The target was a polyketide cyclase from Bacteroidales.

Target sequence: MTSFESKTVRIAHSSERVFELLSDLSNLERFKGALNAPGNEKLKITGYNKDSLSIEVSPIGSITFRIIDREPNKTIKFEAENSPLPLNLWIQLVSTGENETASRITVKAELNPFIKPMVSKPLQEGVDKMADMLVILPYE

Starting nanobody, numbered sequentially along the chain: QVQLVETGGGLVQPGGSLRLSCTASGFTFSTYFMTWYRQAPGKQRELVAVILRNSESANYTDSVRGRFTISRDNTKNMVYLQMNSLKPEDTAVYYCNVYNSDSWGQGTQVTVSS

Predicted starting complex, target first:
């Protein structure tokens, strides 16, 4: 099991507000233009609903992440569906002040030595880009 | 149900070439990574090559690098292994498979004999 952790990002909102928005991914509808902005050519959001997020990650392919666990104000856990790779993804939240949250995204994947060199960089870049997206979402 | 049928094996002289084919069905072929394995008599099955969703993203075990080329045709649900400069140590039954899958076909015999 290989782990990919994003940079830690700071969000100028409480962990409760961040969790509330991220627990229902249909909320991304308000920001779909920003989610596919220039600079995200290797990671493209292709769909979402309350419980799932679909992305295209070159050269890996299409991945649908479904929420499988919600730990209030702390963690949202995802499992990949119909993915060429077995993947889990966590969005982790830590309150760092009354209106400040630190967040990190972790992906764990089952990679053999032959596939790992071809997918590690895209996966690492993907989690970092997803973490950057967390900062710009409308938590108000 | 995943189904995999390997063809194209045979008897060749050292230095010769063969092209193996794999027909896949029972799943959405174009969305998965594909592999070739081989198993020589008395040995464990070993990974030979892997290909991502297109033919430009592939990797190989060191003993075949530069001699073997894995490719795929997503419109025909086919995976290929072009084997050049064959050596006696390439003698094995060759299998294709879906990455991280435990479904196996019958394989195809490749025999390289001087």
């Amino acid at each position: 099991m290989t782990s990919f952790e994003s940079k830690t990002v700071r969000i100028a909102h409480s962990s409760e507000r961040v969790f509330e928005l991220l627990s229902d991914l249909s909320n991304l509808e308000r920001f779909k233009g920003a989610l596919n902005a220039p600079g995200n050519e290797k990671l493209k959001i292709t769909g979402y609903n309350k419980d799932s997020l679909s992305i295209e990650v070159s050269p890996i392919g299409s991945i649908t992440f479904r929420i499988i666990d919600r730990e209030p104000n702390k963690t949202i856990k995802f499992e990949a569906e119909n993915s060429p790779l077995p993947l889990n993804l966590w969005i982790q939240l830590v309150s760092t002040g009354e209106n400040e949250t630190a967040s990190r995204i972790t992906v764990k994947a089952e990679l053999n030595p032959f596939i790992k060199p071809m997918v590690s960089k895209p996966l690492q870049e993907g989690v970092d880009k997803m973490a950057d997206m967390l900062v710009i979402l409308p938590y108000e | 149900q995943v189904q995999l049928v390997e063809t194209g094996g045979g008897l060749v002289q050292p230095g010769g070439s063969l092209r193996l084919s794999c027909t896949a069905s029972g799943f959405t072929f174009s969305t998965y990574f594909m592999t070739w394995y081989r198993q020589a008599p008395g040995k464990q099955r070993e990974l030979v090559a892997v290909i991502l969703r297109n033919s430009e993203s592939a990797n190989y075990t060191d003993s075949v690098r530069g001699r073997f080329t894995i490719s795929r045709d997503n419109t025909k649900n086919m995976v290929y292994l072009q084997m050049n400069s064959l050596k006696p140590e390439d003698t094995a039954v060759y299998y294709c498979n879906v990455y991280n899958s435990d479904s196996w076909g019958q394989g195809t015999q490749v025999t390289v004999s001087s």

All structures here were computed, and the changes in binding are predictions that no experiment has checked.

The first variant made the replacement R53I in CDR2, where the binder's Arg53 formed a salt bridge with target Glu56 and lay against Gly61. Predicted affinity was essentially unchanged, so the starting design remained the running best. Ile53 touched target Pro59, Ile60 and Gly61, while other binder residues gained and lost contacts. The new nonpolar packing may have offset the lost salt bridge.

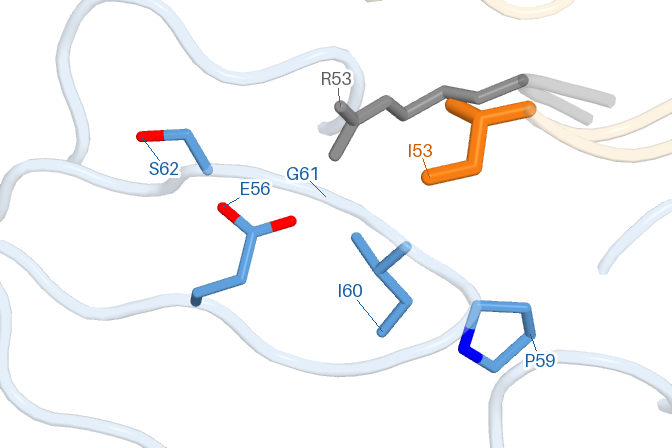
R53I, with the old side chain in gray, the new one in orange, and target Glu56, Pro59, Ile60, Gly61 and Ser62 in blue. In every panel, a dashed line is a polar contact in that particular model; the text counts only contacts that most of the models share.

Next came Y32T in CDR1 and L52Y in CDR2. Tyr32 had rested on target Pro84, and Leu52 on Pro59, Ile115 and Met118. The pair was predicted to weaken binding greatly and was dropped. No reliable bound arrangement emerged, so contacts could not show whether shrinking one side chain or enlarging the other was responsible.

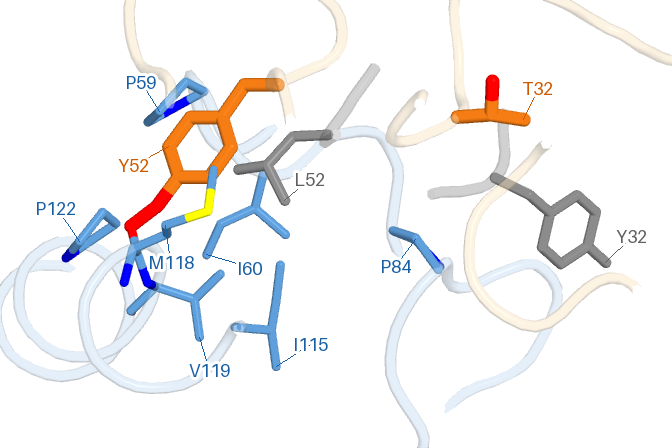
L52Y and Y32T with target residues including Pro59, Pro84, Ile115 and Met118.

F33G was then combined with L52E. In CDR1, Phe33 had covered target Ile60, Pro84, Leu85 and Ile115, adjoining the patch under binder Leu52. The modelled interaction got much weaker, and neither replacement was kept. The binder could not be placed with confidence. Removing an aromatic ring and bringing a charge to a hydrophobic surface could each have been costly.

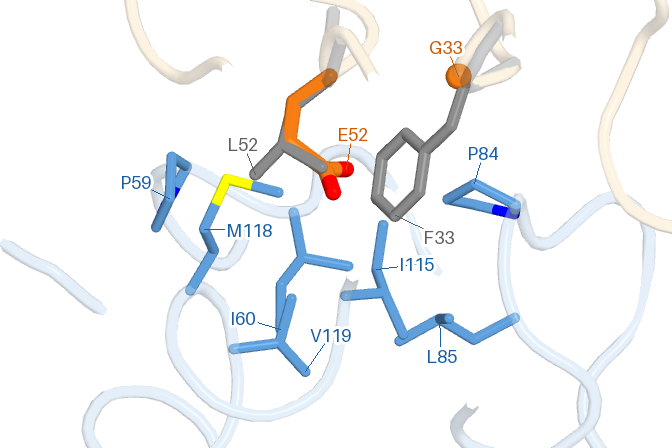
L52E and F33G, laid onto the earlier design's pose, with target Pro59, Ile60, Pro84, Leu85, Ile115 and Met118.

Another variant paired Y32F with R53Y, changing the residue on target Pro84 and the partner of target Glu56. It was predicted to bind more weakly than the starting design and was set aside. Phe32 reached target Ser83 as well as Pro84, and Tyr53 lay along Pro59, Ile60 and Gly61. The salt bridge was gone, and target Ile115 traded its contact with binder Leu52 for one with Val50. Since R53I had lost the same bridge without penalty, the contacts offered no clear explanation.

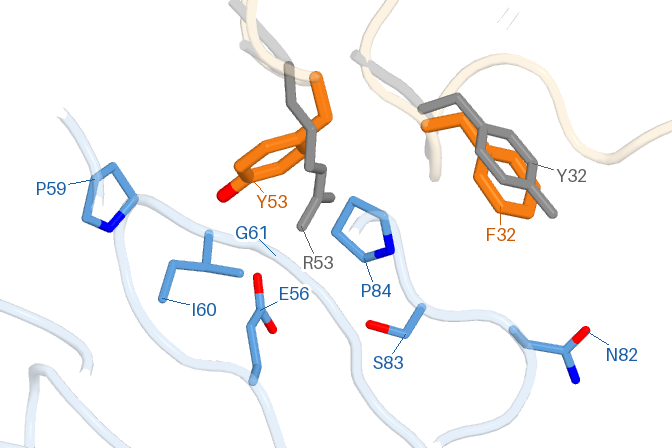
R53Y and Y32F with target Glu56, Pro59 to Gly61, and Asn82 to Pro84.

T31R replaced a CDR1 threonine that only grazed target Pro84. It was predicted to strengthen binding, and this variant became the running best. Arg31 lay against target Asn82 and formed a hydrogen bond with it. Arginine carries hydrogen-bond donors at the end of a long, flexible chain, which probably let it reach a polar partner beyond the range of threonine.

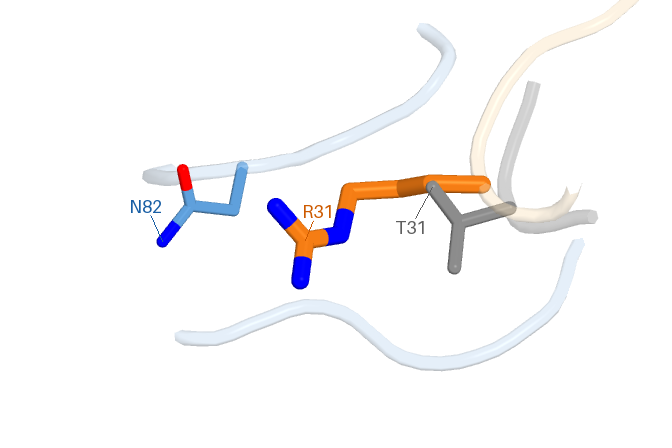
T31R with target Asn82.

On that background, R53D was tried with Y99R in CDR3. Arg53 now touched only target Gly61, whereas Tyr99 contacted Leu85, Asn112 and Ile115 and hydrogen-bonded to the Asn112 backbone. Predicted affinity was far lower, and the running best stood. The model gave no dependable complex. Exchanging a well-packed ring for a charged side chain was a plausible cause, but the charge reversal at binder position 53 could also have contributed.

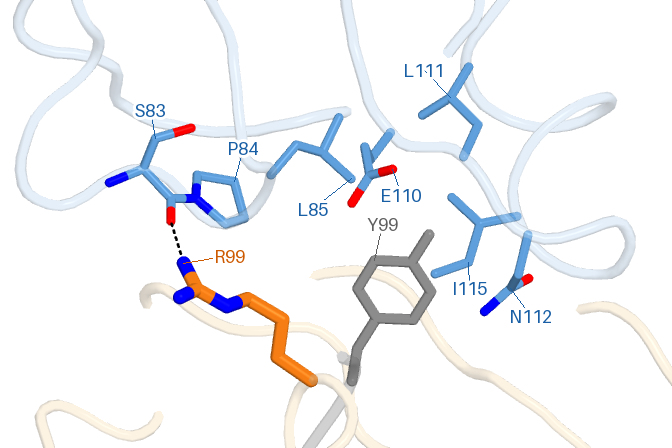
Y99R with target residues including Leu85, Glu110, Asn112 and Ile115.

Y32W and R53V came next. In the running best, Tyr32 only brushed target Ser83 and Pro84, and Arg53 rested on Gly61. This variant was predicted to bind more tightly, and both replacements were carried forward. Trp32 packed against target Ser83 and Pro84, and Val53 against Ile60. Elsewhere in the binder, Arg31 exchanged its earlier contacts with target Asn82 for a hydrogen bond to that residue's backbone, Ser57 met target Pro59, and Tyr99 left target Leu85. The broader indole ring may have covered the target loop better, although its effect could not be separated from the valine's.

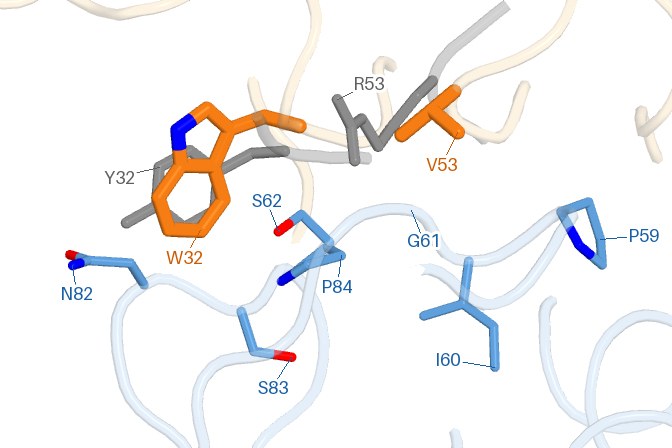
R53V and Y32W with target Pro59 to Ser62 and Asn82 to Pro84.

The following variant carried F33W and N54D. Phe33 sat on target Ile60, Pro84, Leu85 and Ile115, while Asn54 in CDR2 scarcely reached Ser58 and Pro59. The modelled interaction got stronger, making this the running best. Trp33 kept the phenylalanine's partners, added target Val119 and hydrogen-bonded to the Ile60 backbone. Asp54 settled against target Pro59, although binder Val53 and Tyr99 lost their packing on target Ile60 and Asn112, respectively. Tryptophan offers both a wide nonpolar face and an NH donor, which seemed suited to a hydrophobic patch with an accessible backbone carbonyl. The gain nevertheless belonged to the pair.

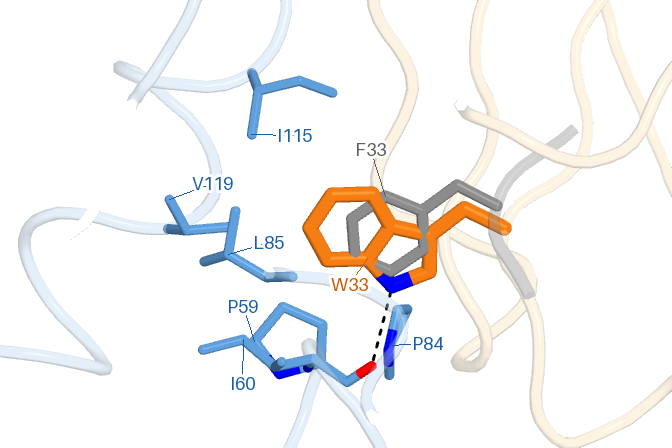
F33W with target Pro59, Ile60, Pro84, Leu85, Ile115 and Val119.

L52F was next paired with Y99F. Leu52 lay against target Pro59 and Met118, and Tyr99 hydrogen-bonded to target Asn112 while touching Ile115. Together the replacements were predicted to impair binding severely, and they were discarded. Phe52 added target Val119 to the leucine's partners, Phe99 kept Ile115 without the hydrogen bond, and binder Val50 lost contact with Ile115. Either the missing hydroxyl or crowding by the new ring might have been responsible.

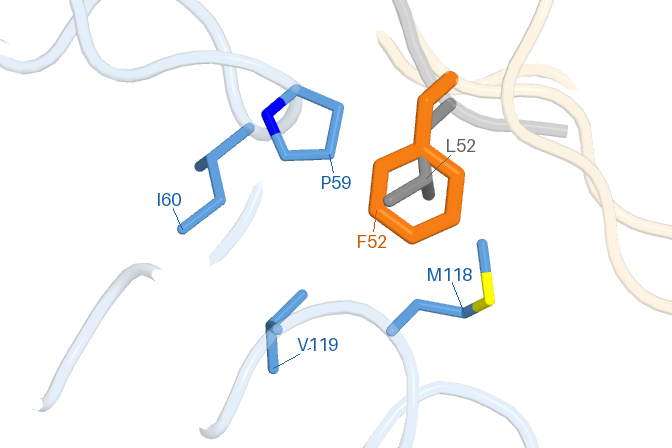
L52F with target Pro59, Ile60, Met118 and Val119.

R31T and D54V altered the arginine bonded to the backbone of target Asn82 and the aspartate on target Pro59. Predicted affinity was lower, so Arg31 and Asp54 stayed. Thr31 merely skimmed target Pro84, and Val54 hardly met Pro59. Binder Val53 gained packing along target Pro59, Ile60 and Gly61, but this apparently did not make up for the contacts lost at the replaced positions.

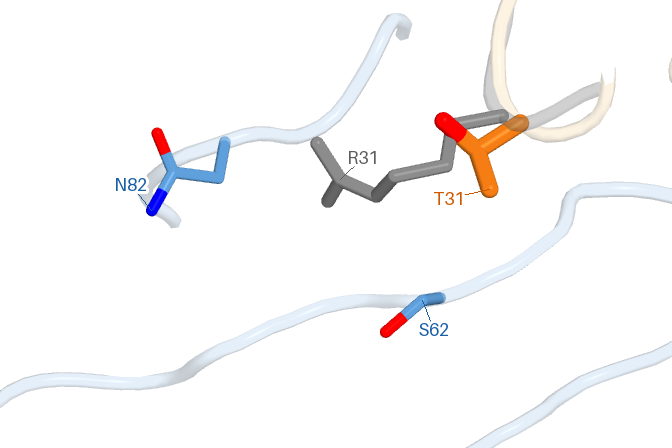
R31T with target Ser62 and Asn82.

The single replacement L52W changed the leucine lying on target Pro59 and Met118. The variant was predicted to bind far more weakly and was not kept. There was no trustworthy pose to inspect, but here the effect could be assigned to one position. The space that held leucine was probably too tight for a large, rigid ring, a reading also consistent with the variants containing L52Y and L52F.

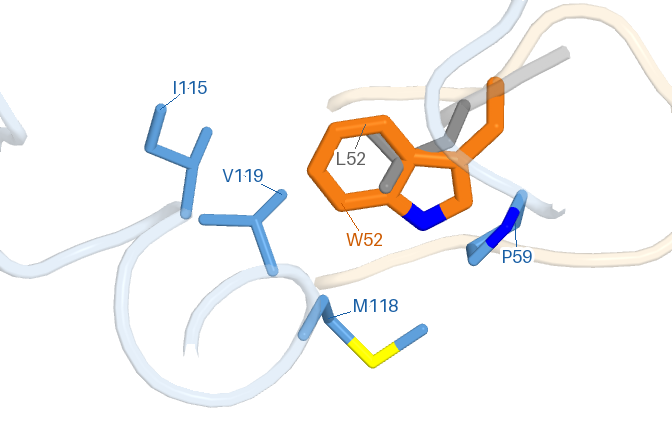
L52W with target Pro59, Ile115, Met118 and Val119.

Y99F was then made alone, removing the hydroxyl from the tyrosine that bonded to target Asn112 and touched Ile115. The modelled interaction was about as strong as before, and the running best kept Tyr99. Phe99 still contacted target Ile115 but formed no hydrogen bond, suggesting that the bond contributed little. This also pointed to L52F as the main liability when the two had been combined.

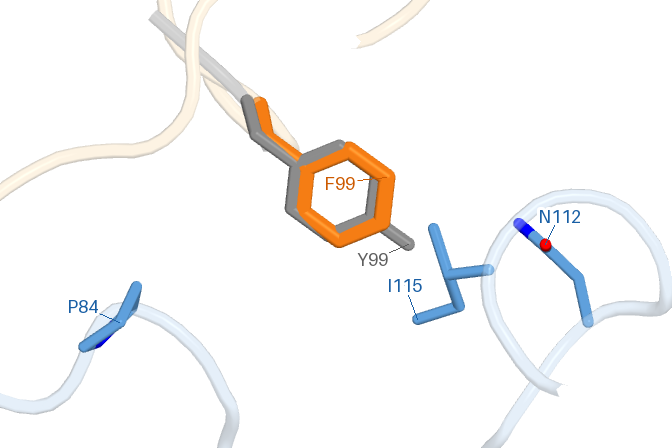
Y99F with target Pro84, Asn112 and Ile115.

R31I exchanged the arginine that bonded to the backbone of target Asn82 for a branched, nonpolar residue. It was predicted to weaken binding and was dropped. Ile31 made only glancing contact with target Pro84, much as threonine had. Its side chain is shorter than arginine's and has no donor, so losing the link to Asn82 was the likely cost.

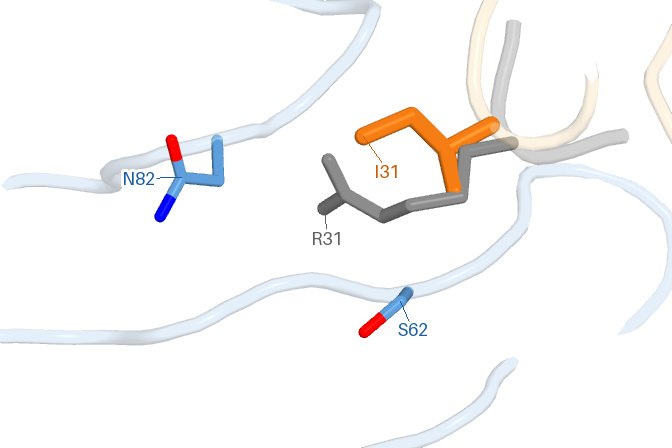
R31I with target Ser62 and Asn82.

Two CDR2 replacements, S57L and N59F, were made together. Binder Ser57 had touched target Pro59, while binder Asn59 lay against target Phe114 and Met118 and hydrogen-bonded to the Phe114 backbone. Predicted affinity was much lower, and the running best was unchanged. The binder's placement was too uncertain to read contacts from. Phenylalanine cannot reproduce the amide's hydrogen bond, and both new side chains were bulkier, so lost bonding or crowding could have been involved.

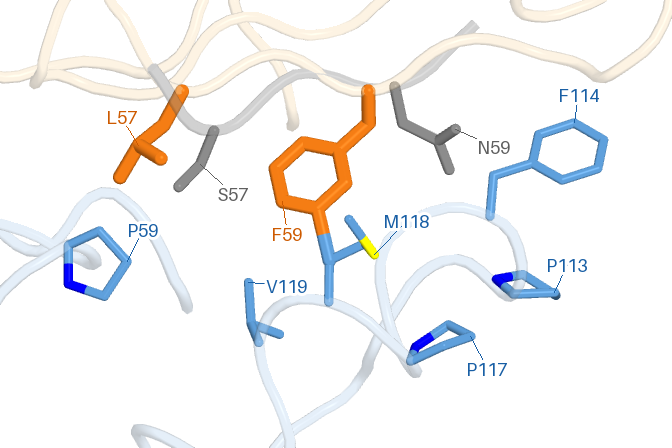
N59F and S57L with target residues including Pro59, Phe114 and Met118.

With R31P, proline took the place of the arginine bonded to target Asn82. The modelled interaction got weaker, and Arg31 was retained. Pro31 only just reached target Pro84, though binder Val53 picked up a contact with target Gly61. Proline might have constrained CDR1, but the simpler inference, fitting threonine and isoleucine too, was that none of them supplied the hydrogen bond.

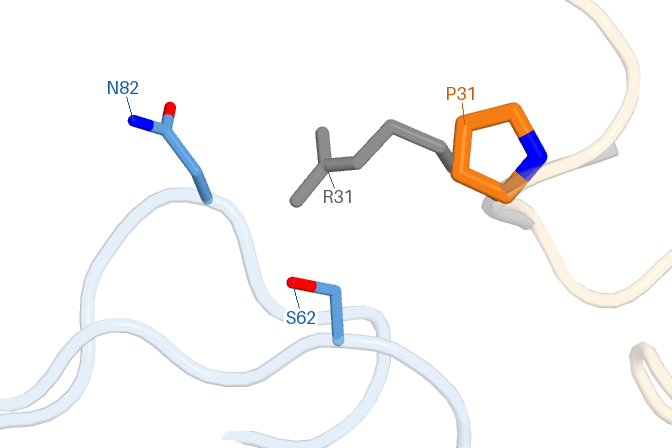
R31P with target Ser62 and Asn82.

W32H was combined with L52F. Trp32 had spread over target Asn82, Ser83 and Pro84, and Leu52 over Pro59 and Met118. The pair was predicted to impair binding greatly and was not adopted. His32 held no stable contact with the target, and binder Asp54 lost target Pro59. Phe52 touched target Pro59, Ile60, Met118 and Val119, but a residue can gain neighbors while fitting poorly. Reduced coverage by the smaller histidine and crowding by the phenylalanine may both have mattered.

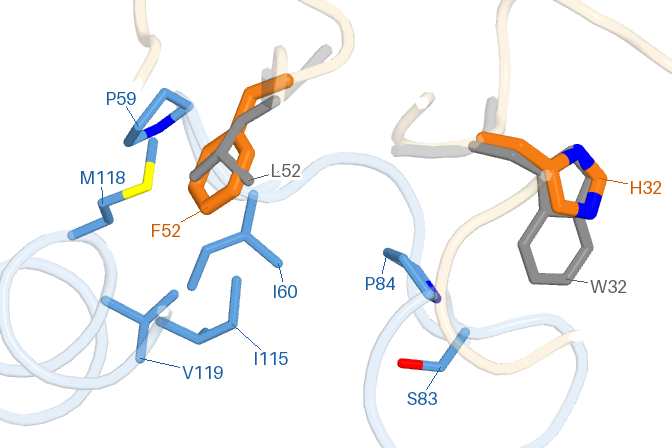
L52F and W32H with target residues including Pro59, Ile60, Ser83, Pro84, Met118 and Val119.

The best design overall carried T31R, Y32W, F33W, R53V and N54D. It was predicted to bind far more tightly than the starting nanobody, and its interface was modelled with confidence.

Final sequence: QVQLVETGGGLVQPGGSLRLSCTASGFTFSRWWMTWYRQAPGKQRELVAVILVDSESANYTDSVRGRFTISRDNTKNMVYLQMNSLKPEDTAVYYCNVYNSDSWGQGTQVTVSS

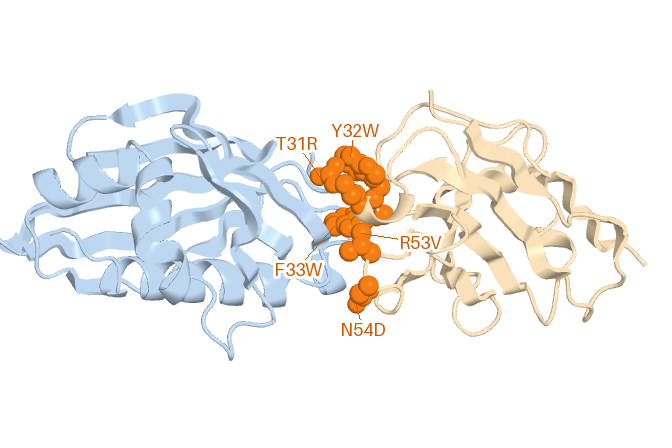
The whole final complex, with the target in pale blue, the binder in pale orange, and side chains that differ from the start as orange spheres.

Against this target, the predictions favored a binder that covered the nonpolar surface formed by Pro59, Ile60, Pro84, Leu85, Phe114, Ile115, Met118 and Val119 while hydrogen-bonding to nearby backbone. In CDR1, the clearest preference was for a long donor, arginine, at position 31 to reach target Asn82. Large aromatics were favored at positions 32 and 33, with Trp32 on the target's Asn82 to Pro84 loop and Trp33 on the hydrophobic patch and the Ile60 backbone, though each arrived with a second replacement.

In CDR2, the favored design kept a medium-sized aliphatic residue, Leu52, on target Pro59 and Met118. It placed the compact Asp54 and Ser57 beside that proline and bonded binder Asn59 to the backbone of target Phe114, a residue also contacted by binder Leu47, Val50 and Thr61. Binder position 53 accepted a branched aliphatic residue and did not appear to need a salt bridge. At position 99 in CDR3, either tyrosine or phenylalanine served to contact target Ile115.

The predictions argued most strongly against aromatic bulk at binder position 52, and also against threonine, isoleucine or proline at 31. On the less specific evidence of paired replacements, they disfavored smaller residues at 32 or 33, charges at 52 or 99, aspartate or tyrosine at 53, and large hydrophobic side chains at 57 and 59.